User: The target is a bacterial archease domain-containing protein: MNEAKRSVREIEHTADLGFEVEATDPADLFKLAGEALYGLIADTAGIEPKQEIHISAIAEGWEELLHAWLCELLAQFNLRGFIGKQCDIMTIEPGRVEAIVKGEALDLKRHKFHTEIKGVTYHGFRVWQEKGMWRARIIFDV

The starting minibinder is: SPVEARLFKEFKKAAKKAAKVYKEGGDATPIEDVRESALKAADENGSQFLYKKTQRAVLRLLQ

All structures and binding effects here come from computation rather than measurement.

In the binder's third helix, L59 rests against target F77 and F113. What does L59D do?

Reply: Predicted affinity decreases, so the starting design remains the current lead. The mutant cannot be placed reliably on the target, probably because a charged aspartate is a poor partner for two aromatic rings.

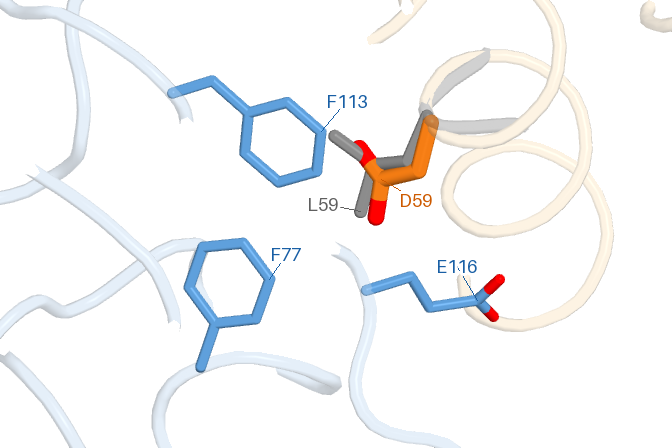
L59D overlaid on the lead's pose, with the old side chain gray, the new one orange, and target F77, F113 and E116 blue. Throughout, dashed lines are the polar contacts of just the one model drawn; a bond that most other predictions lack is treated as absent in the text.

User: R35, in the binder's second helix, only grazes target G81 and L106. How does R35V fare?

Reply: It is computed to be unfavorable, and the binding arrangement becomes uncertain. Such light contacts explain little, though valine has less reach than arginine and suits a helix less well.

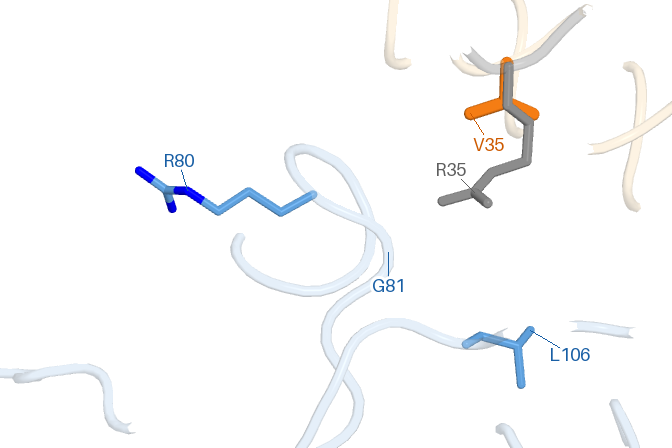
R35V overlaid on the lead's pose, near target R80, G81 and L106.

User: Binder Q55, in helix 3, hydrogen-bonds to the backbone of target F77. What about Q55F?

Reply: Predicted affinity decreases, with no dependable model of the complex. Phenylalanine cannot make that hydrogen bond, which may be the cost.

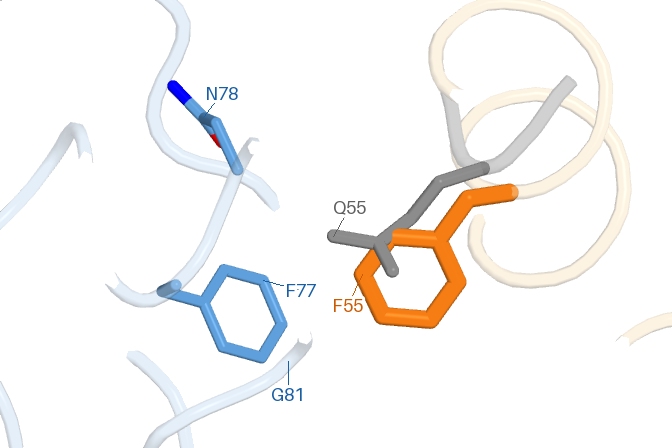
Q55F beside target F77, N78 and G81.

User: And Q55Y, facing the same backbone?

Reply: This is also computed to be unfavorable, leaving the binder's position unclear. Tyrosine can form hydrogen bonds, but its ring presumably holds the hydroxyl away from where glutamine's amide sits.

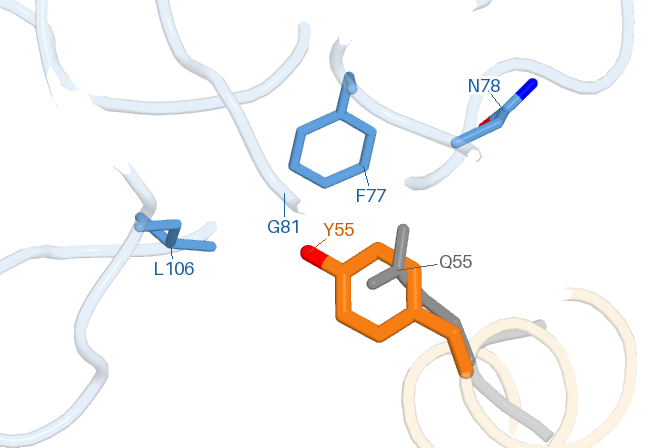
Q55Y with target F77, N78, G81 and L106.

User: Binder E32, in helix 2, lies near another negative charge, target D107. What happens with E32K?

Reply: Although the reversal looks complementary, predicted affinity decreases and no clear binding mode emerges. The neighboring charges alone do not explain this result.

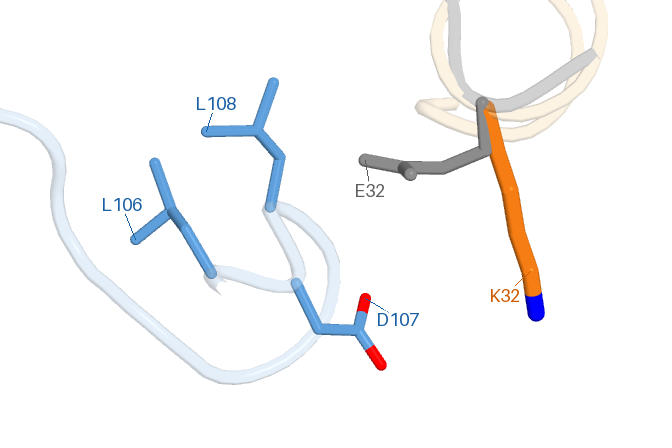
E32K superimposed on the lead's pose, by target L106, D107 and L108.

User: Back at binder Q55 and its hydrogen bond to target F77, what does Q55M give?

Reply: The mutation is computed to be unfavorable, and its contacts cannot be assigned with confidence. Methionine is close to glutamine in size, so the three substitutions together suggest that the amide matters.

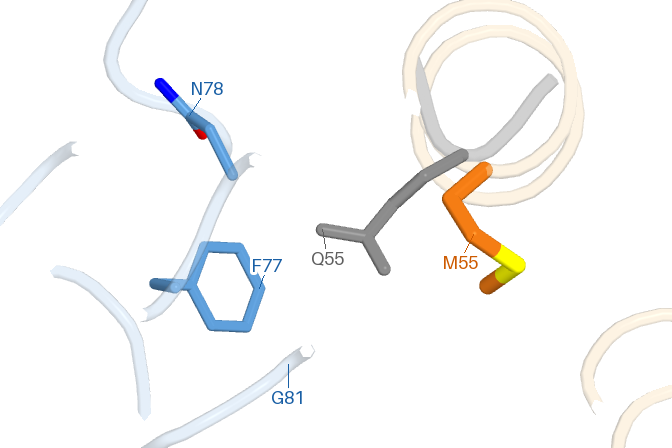
Q55M next to target F77, N78 and G81.

User: E32Y puts an uncharged ring in place of the glutamate near target D107. What is the effect?

Reply: Predicted affinity decreases, and the placement is unreliable. Since neither reversing nor removing the charge helps, glutamate may contribute something that its starting contacts do not reveal.

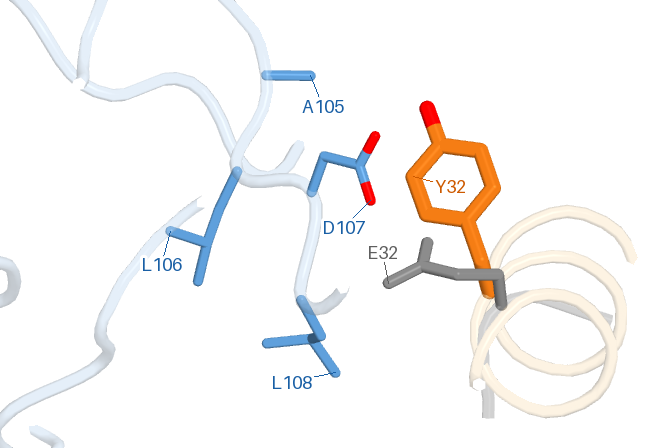
E32Y alongside target A105, L106, D107 and L108.

User: The binder's terminal residue, Q63, hydrogen-bonds to target T115. How about Q63N?

Reply: Predicted affinity is essentially unchanged, and the current lead keeps Q63. The shorter asparagine makes no persistent target contact, which suggests that this hydrogen bond is worth little.

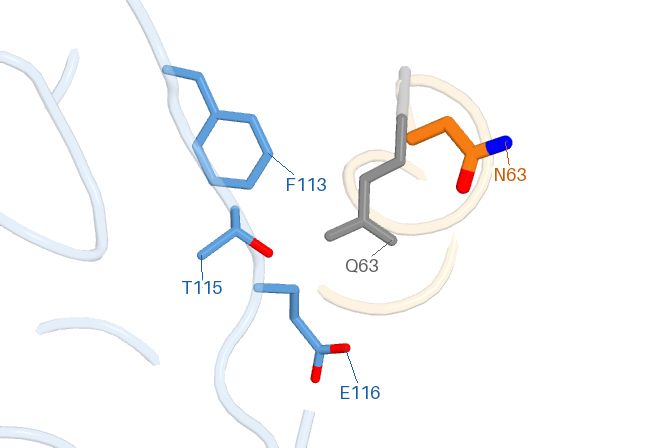
Q63N near target F113, T115 and E116.

User: Binder Y51, in helix 3, leans on target L79. What does Y51T do?

Reply: It is computed to be roughly neutral and is not carried forward. Threonine still touches L79, while binder Q63 gains packing against target T115 and E116 and a hydrogen bond to the E116 backbone. Either tyrosine offers little net benefit here, or those gains offset its loss.

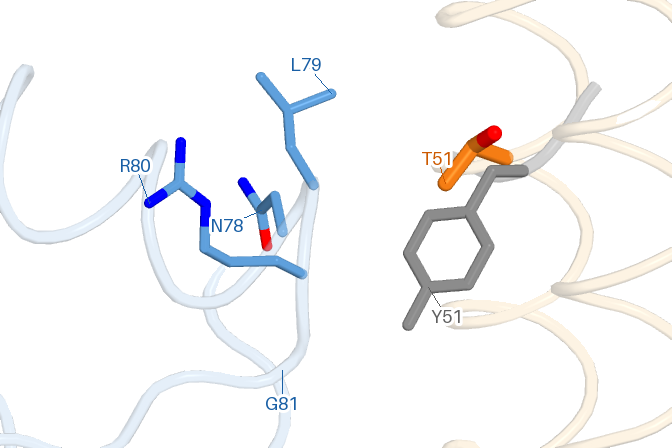
Y51T with target N78, L79, R80 and G81.

User: L59I swaps the leucine against target F77 and F113 for its isomer. How does that compare?

Reply: Predicted affinity decreases, and the mutant has no well-defined position on the target. Isoleucine is also hydrophobic but branches nearer the backbone, so the site seems sensitive to shape as well.

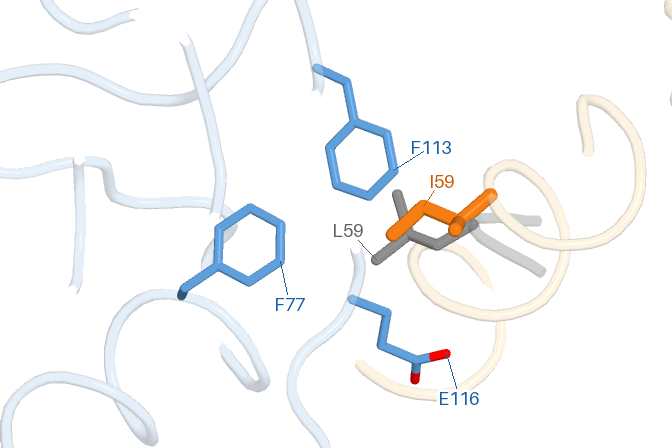
L59I beside target F77, F113 and E116.

User: What about R35E, where the binder's arginine brushes target G81 and L106?

Reply: This reversal is computed to be unfavorable, with no trustworthy bound structure. Taken with R35V, it suggests that arginine's length or hydrogen-bond donors are useful here.

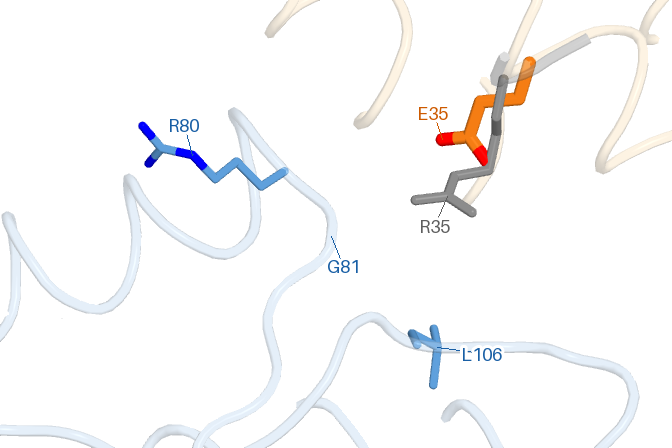
R35E laid onto the lead's pose, near target R80, G81 and L106.

User: Binder R56, in helix 3, lies against target E116 and K118, forming a salt bridge with the first and sharing the second's charge. What follows from R56F?

Reply: Predicted affinity stays about level, so R56 is retained. Phenylalanine contacts target N78 and E116, and binder R60 now meets E116 too. New packing and less repulsion may balance the lost salt bridge.

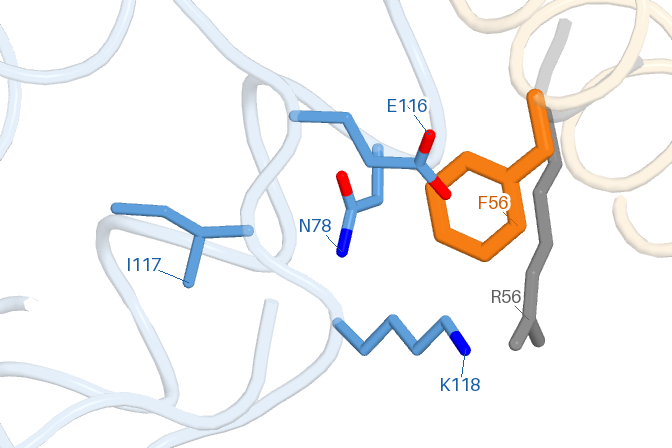
R56F among target N78, E116, I117 and K118.

User: And R56E, replacing that same partner of target E116 and K118?

Reply: Here predicted affinity decreases, and the docking becomes uncertain. Glutamate could pair with K118, but it probably trades the salt bridge for repulsion from E116, without a ring's packing to compensate.

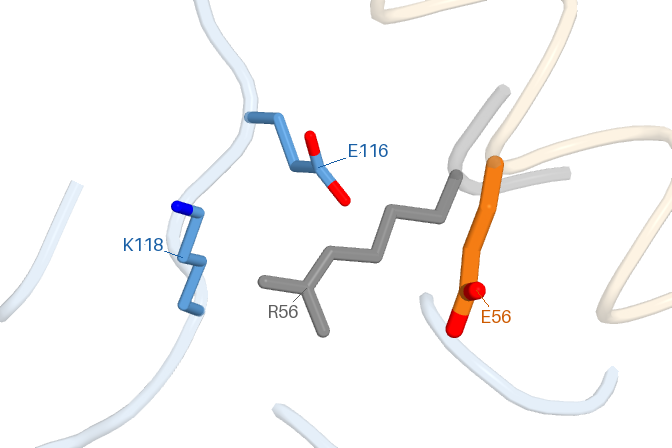
R56E with target E116 and K118.

User: Y51F removes the hydroxyl from the tyrosine touching target L79. What is the result?

Reply: Predicted affinity increases greatly, and this mutant becomes the current lead. F51 lies against target N78, L79, R80 and G81, where a helix runs into a loop. Without a hydroxyl that is costly to bury, the ring can plausibly settle more closely onto this surface.

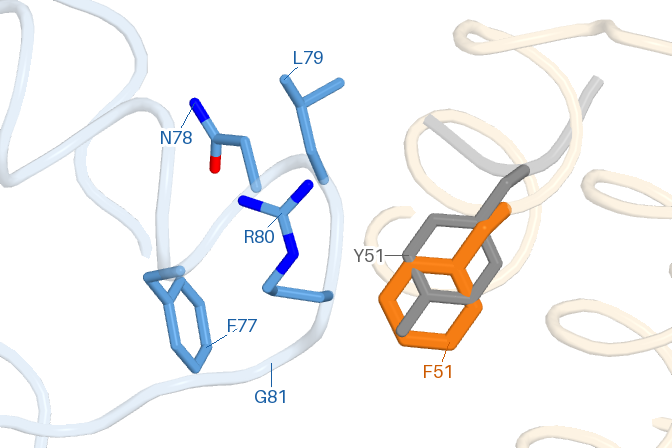
Y51F by target F77, N78, L79, R80 and G81.

User: In this lead, binder I31 in helix 2 makes only glancing contact with target L108. What does adding I31A do?

Reply: It is computed to be favorable, making I31A+Y51F the current lead. Alanine also just skims L108, but contacts shift elsewhere. Binder R35 and L59 now meet target L108, binder T29 replaces A28 against target K109, and binder Q48 loses touch with target L79. The smaller side chain may let the helices sit better around the target's L108 loop.

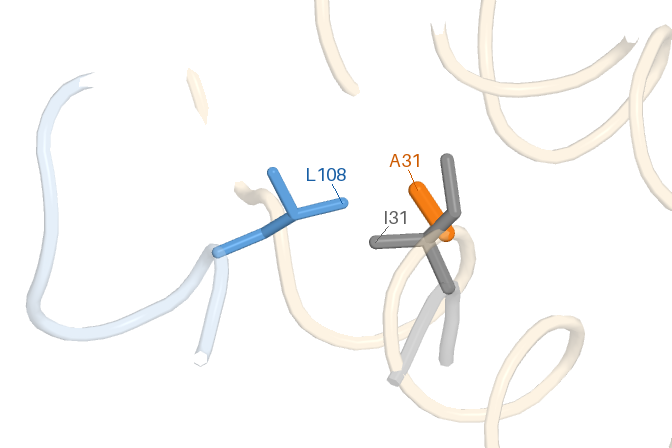
I31A opposite target L108.

User: Binder L59 now contacts target F77, L108 and F113. How does L59V fare?

Reply: Predicted affinity decreases sharply, and the complex can no longer be modelled reliably. Valine is shorter and, like isoleucine, branches near the backbone, so it probably cannot fill the space that leucine does.

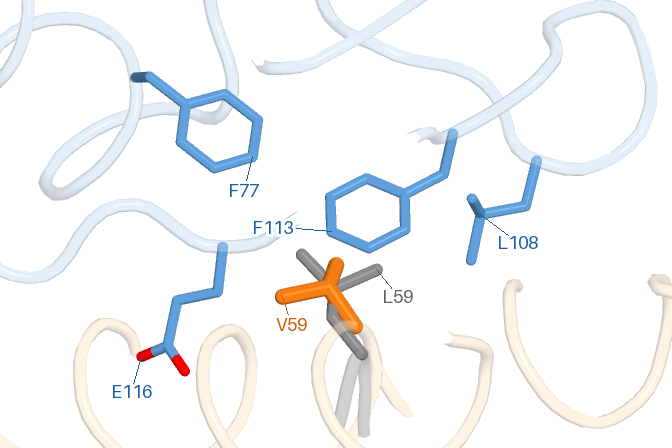
L59V with target F77, L108, F113 and E116.

User: Binder F51 spans target N78 through G81. What happens with F51H?

Reply: The mutation is computed to be strongly unfavorable, so F51 stays. No convincing bound arrangement emerges. Histidine keeps a ring but is polar, which fits the inference that this site prefers a large, wholly nonpolar side chain.

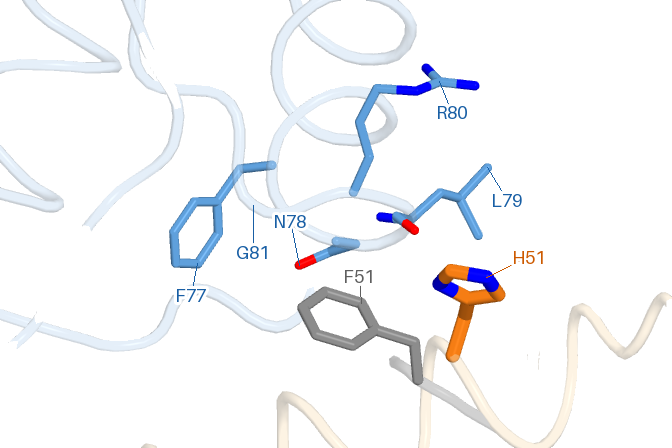
F51H overlaid on the lead's pose, with target F77, N78, L79, R80 and G81.

User: Which design is best overall, and what does this target want from a binder?

Reply: The best is I31A+Y51F, with a confidently modelled interface and far higher predicted affinity than the start: SPVEARLFKEFKKAAKKAAKVYKEGGDATPAEDVRESALKAADENGSQFLFKKTQRAVLRLLQ

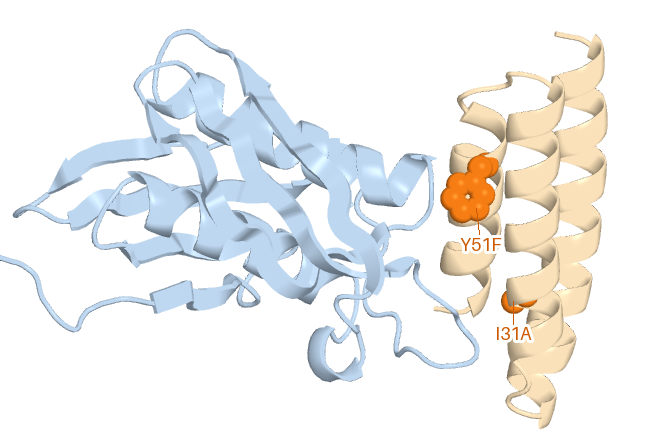
The whole final complex, with the target pale blue, the binder pale orange, and the I31A and Y51F side chains as orange spheres.

The predictions favor an interface built on three positions in binder helix 3. Position 51 does best with phenylalanine against target N78 through G81, position 55 with glutamine bonding to the target F77 backbone, and position 59 with leucine among target F77, L108 and F113.

In binder helix 2, they favor a small alanine at 31 while keeping E32 and R35. In the final model, E32 hydrogen-bonds to the backbone of target L108 and R35 to that of target L106, which may explain their sensitivity to mutation. Binder R56 and R60 both form salt bridges with target E116. On the starting design, position 56 also tolerates phenylalanine, and position 63 asparagine.

The computed results argue against polar groups at 51, losing the amide at 55, and aspartate or early branching at 59. They also discourage valine at 35, glutamate at 35 or 56, and replacing E32 merely because a like charge sits nearby.